The helical surface of the flagellar protein FliJ posed a problem of mixed chemistry. Aromatic and aliphatic side chains, which gain from being shielded from water, lay among arginines and carboxylates, which are costly to bury without a partner. A 68-residue minibinder had to accommodate both.

Target sequence: MTARSQRLQVVLTLEEQKEQKALDRMNEVRNQWQVEQDRLEELQRYQREYHQQMRGQQQGLVSVARLQGWQHFITRLDGLLRDQQTRVDQAGQKVEVARRQWQEAWERRRGMEKYIETCRQQEQRDRDLAEQKQADEAAARQFSRRR

Starting binder sequence: MVEELEKILEEIIAGIPDPNSFSGPMHRFLLGLLRFAKDTGQFEKYKDAFAEPVAKERAQAEKEAAAQ

Backbone model:
Amino acid sequence: MTARSQRLQVVLTLEEQKEQKALDRMNEVRNQWQVEQDRLEELQRYQREYHQQMRGQQQGLVSVARLQGWQHFITRLDGLLRDQQTRVDQAGQKVEVARRQWQEAWERRRGMEKYIETCRQQEQRDRDLAEQKQADEAAARQFSRRR
Amino acid sequence: MVEELEKILEEIIAGIPDPNSFSGPMHRFLLGLLRFAKDTGQFEKYKDAFAEPVAKERAQAEKEAAAQ
């Protein structure tokens, strides 16, 4: 017959595996968020560069018609930039969900560890009590034989 | 098609004499948006919005090359 704390080690191993899966998932979605964030930053960098160039060209080096044509094309693509921001926001929400799931798995694993420690301590107390009883009984038998 | 437009833009950018001029940042921004649309599966939604400026800029680049 195995001790309760020993049987519970199997459960702890399963909780450790769930915690590791949750951690792996959190890291995966954080990497996905980073990809989306990097894309947004790149587009924003290019956008700032062209705006700076447009201000520098206001004094007639590029025709008004050409500037207006580019502004028209960029305006038609505004939806992509807004969509990139939305994708970053959605990916961030997924990171937060995965972080909470990892935290919950961590707490469950930690709680199981504490419960197993409590069981182990009670099992040791029970063994100590049993050993004391055996010593008392053996001493009683020796005393009664002095007759 | 998206790969064809991407290649055209890359060729236009490679041919810009001063990459820090007005034309450089504008084409790099357009290429960046095109690559984003490709990577996210959104190209078809914006196909005409990309194809029109790429065609115009290719024609402009050919016109400028012929003037030399």

All structures and changes in binding described here were predicted by computation, and none was confirmed by measurement.

The binder met the target mainly through its second and third helices. Each mutant was compared with the parent, the best design up to that point, and replaced it only if predicted to bind better.

The binder was first modified by Phe22→Trp + Glu52→Asp, and its predicted affinity held steady. In helix 2, the indole kept the target's Val62, Leu67 and Trp70, exchanging Gln53 and Met54 for Arg66. In helix 3, the shorter acid left the target's Phe73 but still paired with Arg76. Both substitutions preserved the chemical class, which probably explained the tolerance.

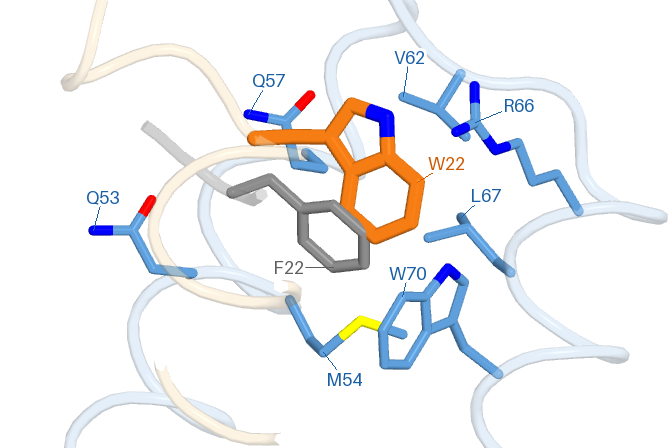
Phe22→Trp near the target's Met54, Val62, Arg66 and Trp70, with the old side chain gray, the new one orange and target residues blue. Here and below, any dashes link polar atoms that lie close in one sampled model; some don't hold up in repeat predictions, and the text doesn't count them.

According to the prediction, Asn20→Asp + Phe22→Leu bound far worse than the parent, and the complex could not be placed reliably. Asn20, in a loop, had made a backbone hydrogen bond to the target's Gln53. Leucine may have underfilled the hydrophobic patch occupied by Phe22, though the new charge could also have been responsible.

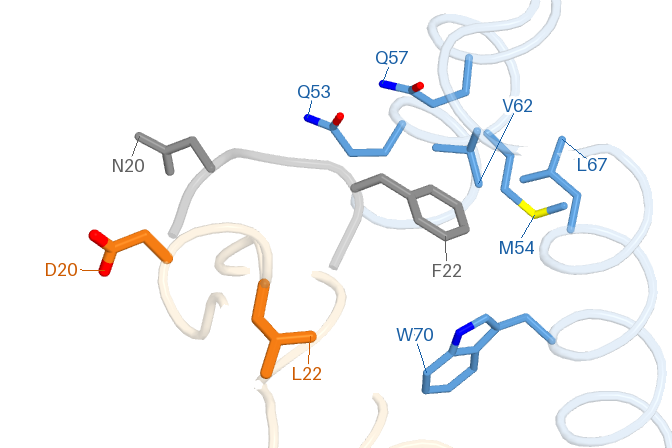
Asn20→Asp + Phe22→Leu laid onto the parent's pose, near the target's Gln53, Met54 and Trp70.

The Phe50→Met + Gln60→Phe mutant, altered in helix 3, showed far poorer computed binding and no dependable arrangement. Phe50 had rested against the target's Leu77 and Leu80, while Gln60 only grazed Arg66. Trading a rigid ring for a flexible chain may have loosened the packing, but the two effects were not separated.

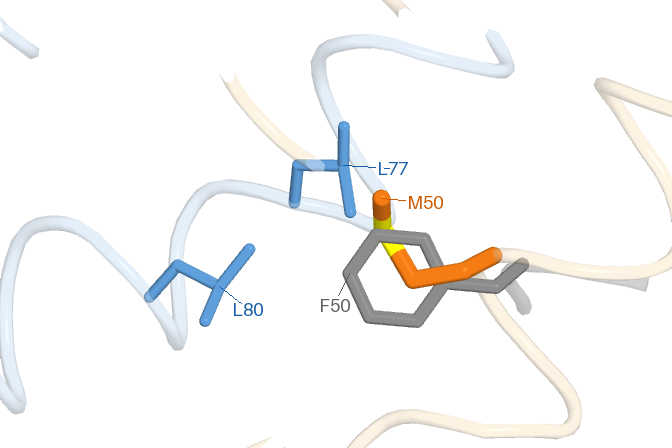
Phe50→Met beside the target's Leu77 and Leu80.

With Leu30→Ala + Phe36→Ile in helix 2, predicted affinity stayed about the same. Residue 30 moved from the target's Trp70 to Phe73, and residue 36 kept Leu80 and Gln84 while trading Arg39 and Arg87 for Leu43. Smaller nonpolar groups apparently sufficed in this combination.

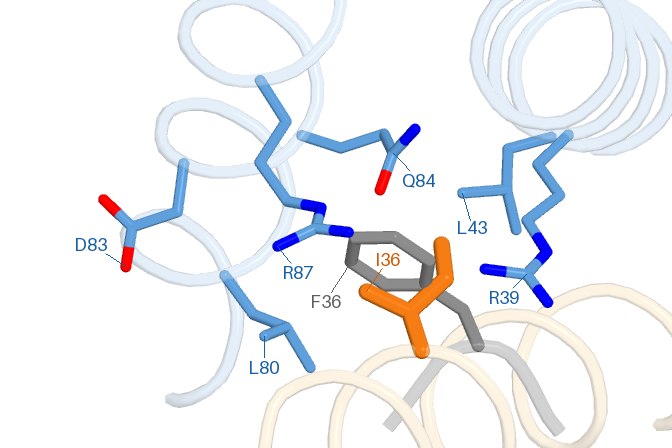
Phe36→Ile near the target's Arg39, Leu43, Leu80 and Gln84.

Glu52→Met + Glu57→Arg was predicted to bind far more weakly than the parent, with no trustworthy placement. These helix 3 glutamates had formed salt bridges with the target's Arg76 and Arg66, respectively, and Glu57 had also hydrogen-bonded to Trp70. Removing one negative charge and reversing the other probably spoiled the match to this basic stretch.

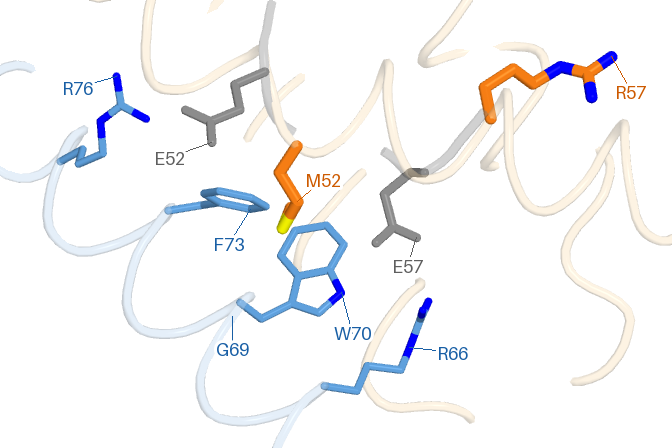
Glu52→Met + Glu57→Arg laid onto the parent's pose, near the target's Arg66, Trp70 and Arg76.

The Pro25→Ala + Gln42→Arg mutant showed better predicted binding and became the parent. In helix 2, residue 25 shifted from the target's Glu49 and Tyr50 to Gln53. In helix 3, Arg42 stayed against Leu80 and exchanged a hydrogen bond to Asp83 for one to Gln84, despite approaching the like-charged Arg87. The binder's Lys45 gained a salt bridge to Asp83, and its Tyr46 a hydrogen bond to the target backbone. This polar network may have helped, as may alanine's preference for helices.

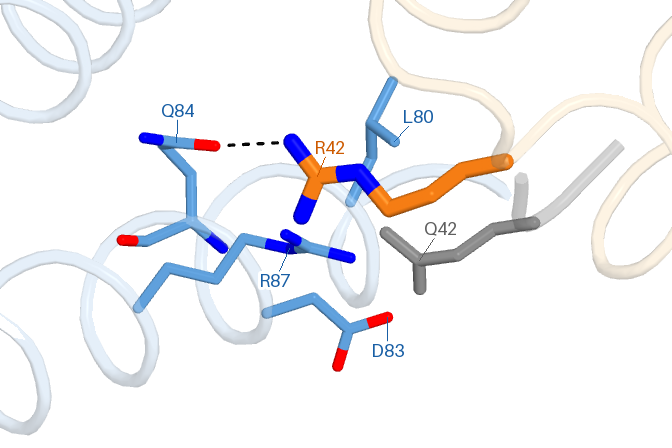
Gln42→Arg among the target's Leu80, Asp83, Gln84 and Arg87.

Lys45→Tyr was introduced in helix 3, and computed affinity was essentially unchanged. The salt bridge to the target's Asp83 vanished, and tyrosine found no lasting partner. That ion pair seemed to contribute little, as is common when water competes for charges.

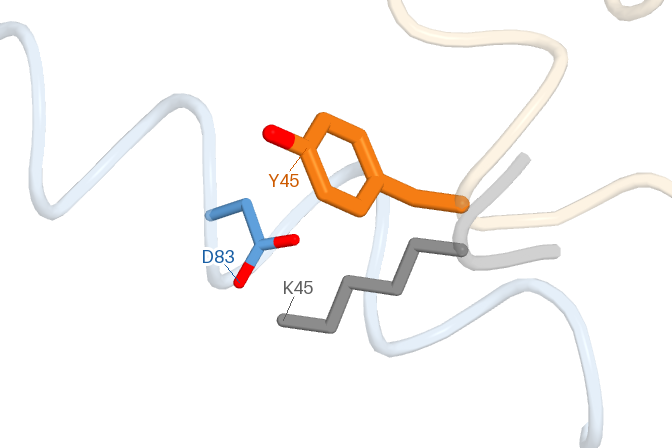
Lys45→Tyr beside the target's Asp83.

By prediction, Thr40→Trp in helix 2 bound far worse than the parent. Threonine had touched the target's Arg39, whereas the indole also reached Leu43, Gln84 and Arg87. The binder's Arg42, however, lost its hold on Leu80 and Gln84, suggesting that the bulky ring won its contacts by displacing a neighbor.

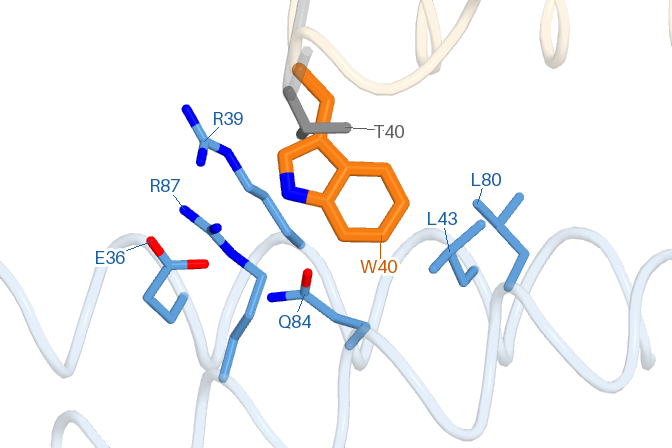
Thr40→Trp near the target's Arg39, Leu43, Gln84 and Arg87.

The His27→Phe + Tyr46→Ser mutant showed far poorer modelled binding, and its position on the target was uncertain. His27, in helix 2, had touched the target's Trp70. The binder's Tyr46, in helix 3, had covered Leu77, Gly79 and Leu80 while hydrogen-bonding to the backbone and Asp83. Serine retained a hydroxyl but lacked the ring and reach, a plausible cause of the loss.

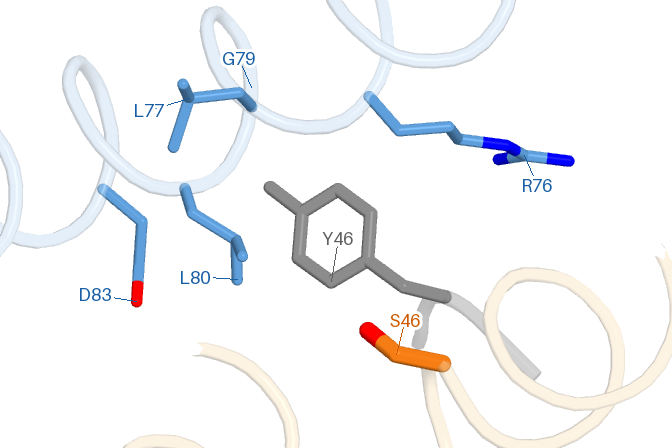
Tyr46→Ser near the target's Leu77, Gly79, Leu80 and Asp83.

When Leu30→Ile was made in helix 2, predicted affinity fell. Contact moved from the target's Trp70 to Phe73, but alanine had made the same move in a mutant with no net penalty, so contacts did not explain the result. Isoleucine's branching near the backbone may have fitted the helix poorly.

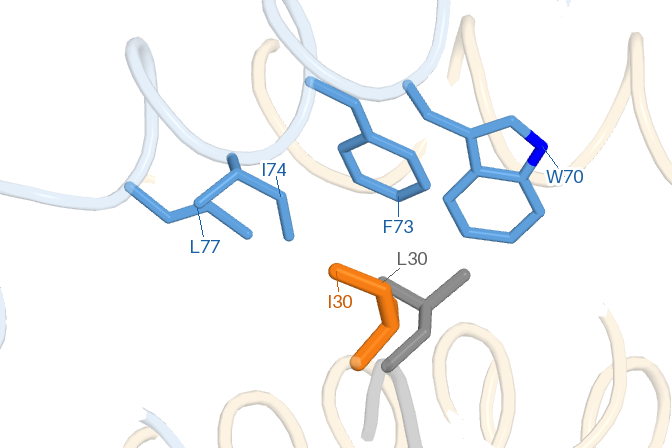
Leu30→Ile near the target's Trp70, Phe73 and Ile74.

The calculation had Leu33→Trp + Glu57→Val binding far worse than the parent. In helix 2, residue 33 extended from the target's Tyr46 to Leu43, Leu77 and Leu80, while the binder's Phe29 lost Tyr46 and Ile74. Val57 gave up both the Arg66 salt bridge and the Trp70 contact. Crowding, the missing charge or both could have outweighed the added hydrophobic surface.

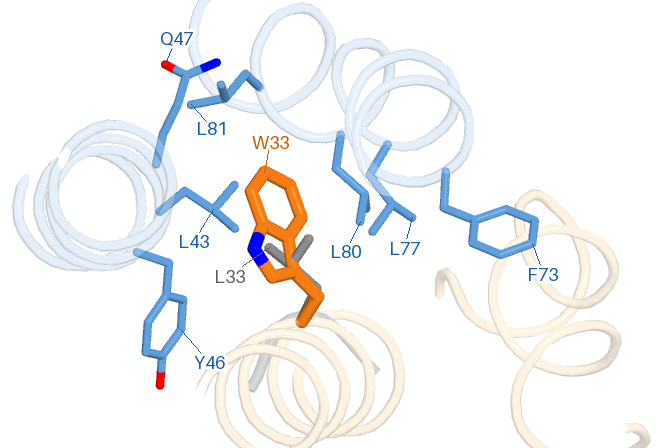
Leu33→Trp among the target's Leu43, Tyr46, Leu77 and Leu80.

The Tyr46→Gln + Asp48→Thr mutant, altered in helix 3, showed much weaker predicted binding. Glutamine retained only the target's Leu77, losing the tyrosine's hydrogen bonds, while residue 48 merely brushed Arg76 before and after. As with serine, a polar group seemed unable to stand in for the phenolic ring, though neither was tested alone.

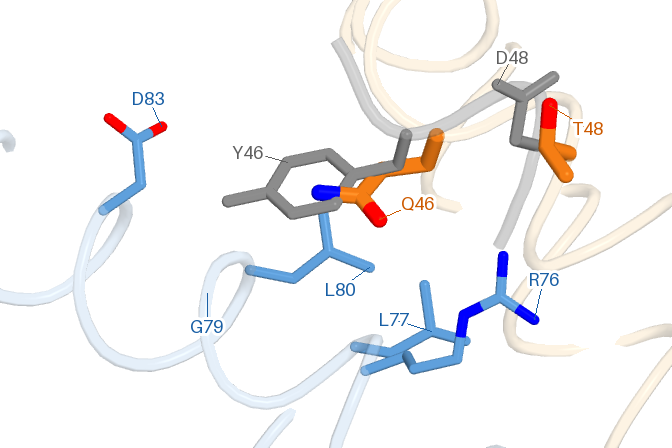
Tyr46→Gln + Asp48→Thr near the target's Arg76, Leu77, Leu80 and Asp83.

The binder was modified by Asp39→Asn + Pro53→Gln, and its predicted affinity rose, making this the parent. Residue 39, in helix 2, had no persistent partner in either form. In helix 3, glutamine kept proline's contact with the target's Phe73 and added Trp70, while the binder's Phe29 gained Trp70 and its Ala49 and Phe50 gained Phe73. Restoring a backbone NH may have settled the helix against these rings, although the neutralized charge could have contributed.

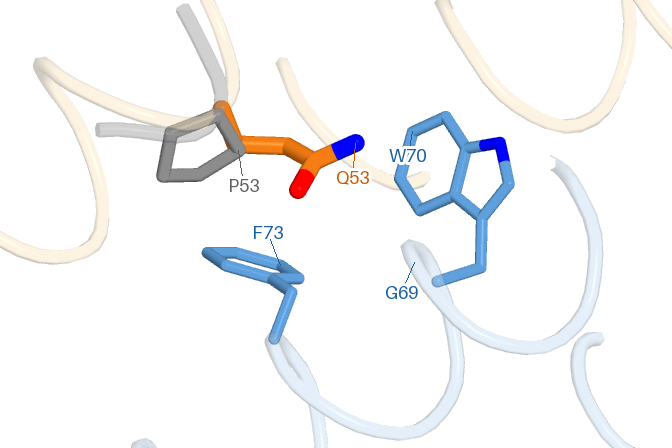
Pro53→Gln beside the target's Gly69, Trp70 and Phe73.

According to the prediction, Phe36→Lys + Gln53→Leu bound far worse than the parent and lacked a well-defined binding mode. Phe36 had lain against the target's Arg39, Glu42, Leu43 and Leu80, and the binder's Gln53 against Trp70 and Phe73. Since isoleucine had been tolerated at position 36, placing a positive charge among leucines and near an arginine was the likelier problem.

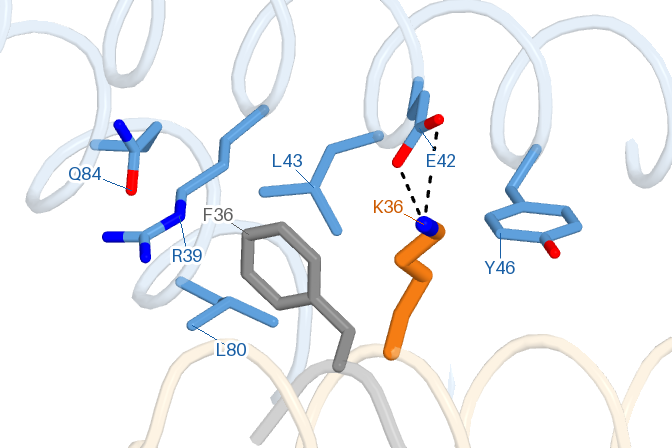
Phe36→Lys near the target's Arg39, Glu42, Leu43 and Leu80.

The Phe29→Trp + Phe50→Val mutant showed far poorer computed binding. In helix 2, the indole kept the target's Tyr46, Tyr50, Trp70 and Ile74, adding Phe73 and a hydrogen bond to the Tyr46 backbone. Val50 kept Phe73 but lost Leu77. The larger ring may have been too big, or valine too small, and methionine at position 50 had also accompanied a large loss.

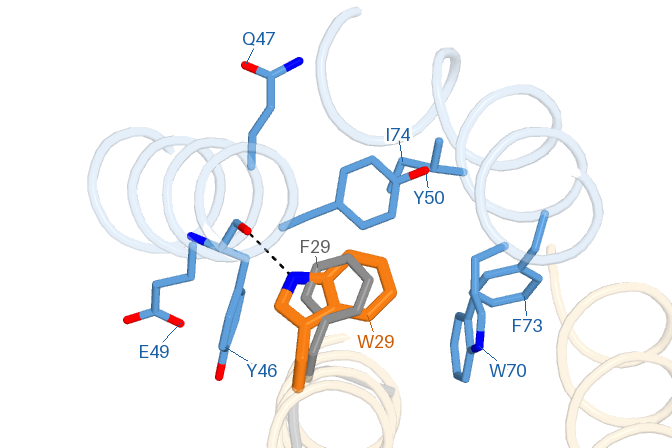
Phe29→Trp among the target's Tyr46, Tyr50, Trp70 and Ile74.

With His27→Ala in helix 2, predicted affinity rose, and the mutant became the parent. Histidine had by then only skimmed the target's Arg66, and alanine made no lasting contact. The binder's Phe22 and Ser23 now engaged Arg66, the latter by a hydrogen bond, and its Met26 reached Met54. Removing the imidazole apparently let the neighbors fit more closely.

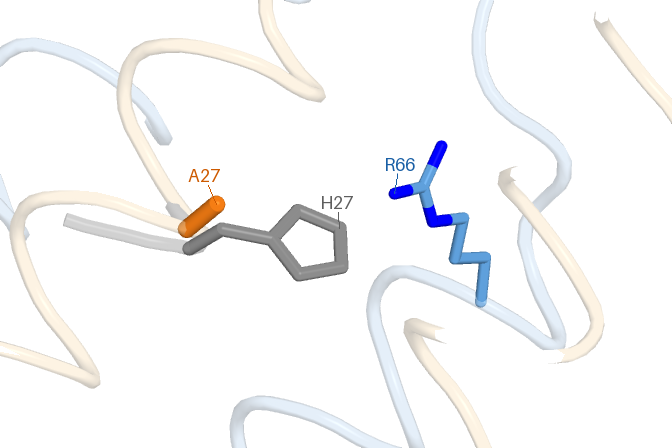
His27→Ala near the target's Arg66.

Gly32→Ile + Lys45→Arg was predicted to bind worse than the parent. In helix 2, isoleucine pressed against the target's Tyr46, which glycine had scarcely reached, while the binder's Leu33 shifted from Tyr46 to Phe73 and its Met26 lost Met54. Arg45 did not maintain the Asp83 salt bridge, but losing that pair had been harmless with tyrosine, so crowding at position 32 seemed more likely.

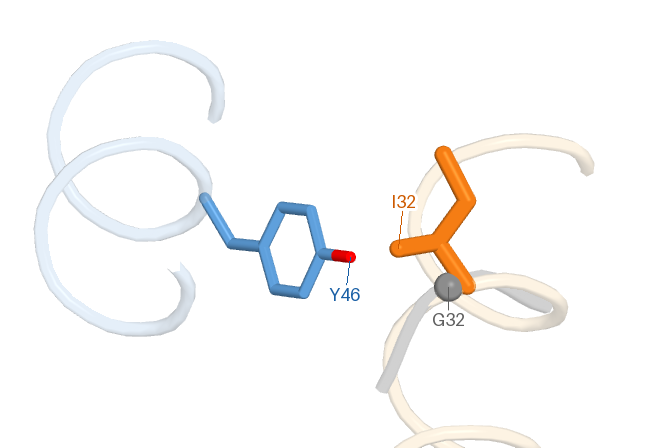
Gly32→Ile beside the target's Tyr46.

The best design carried Pro25→Ala + His27→Ala + Asp39→Asn + Gln42→Arg + Pro53→Gln. It was predicted to bind far better than the starting binder, through a confidently modelled interface.

Final binder sequence: MVEELEKILEEIIAGIPDPNSFSGAMARFLLGLLRFAKNTGRFEKYKDAFAEQVAKERAQAEKEAAAQ

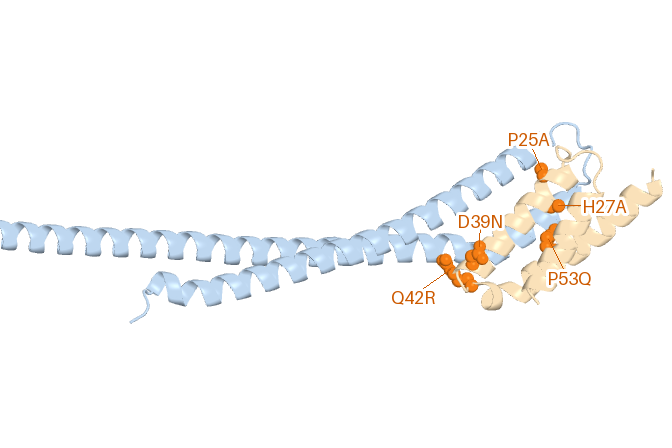
The final complex, with the target pale blue, the binder pale orange and side chains differing from the start as orange spheres.

The predictions favored a hydrophobic binder face with specific polar partners, though many preferences were inferred from paired substitutions. On the binder, they favored an aromatic ring at position 22 for the target's Val62, Leu67 and Trp70; Met26, Phe29, Leu30 and Phe50 for the strip from the target's Tyr50 to Leu77; a nonpolar residue at 36 for Leu43 and Leu80; and tyrosine at 46 to cover leucines while hydrogen-bonding to the target backbone. Acids at binder positions 52 and 57 suited the target's Arg76 and Arg66, whereas the salt bridge from 45 was dispensable. Alanine at 27 helped alone, and Ala25 with Arg42 and Asn39 with Gln53 helped as pairs, each removing a helical proline. The predictions disfavored isoleucine at 30, lysine at 36, loss of the rings at 46 and 50, and added bulk at 40 and possibly 29, 32 and 33, where new contacts came at the expense of existing ones.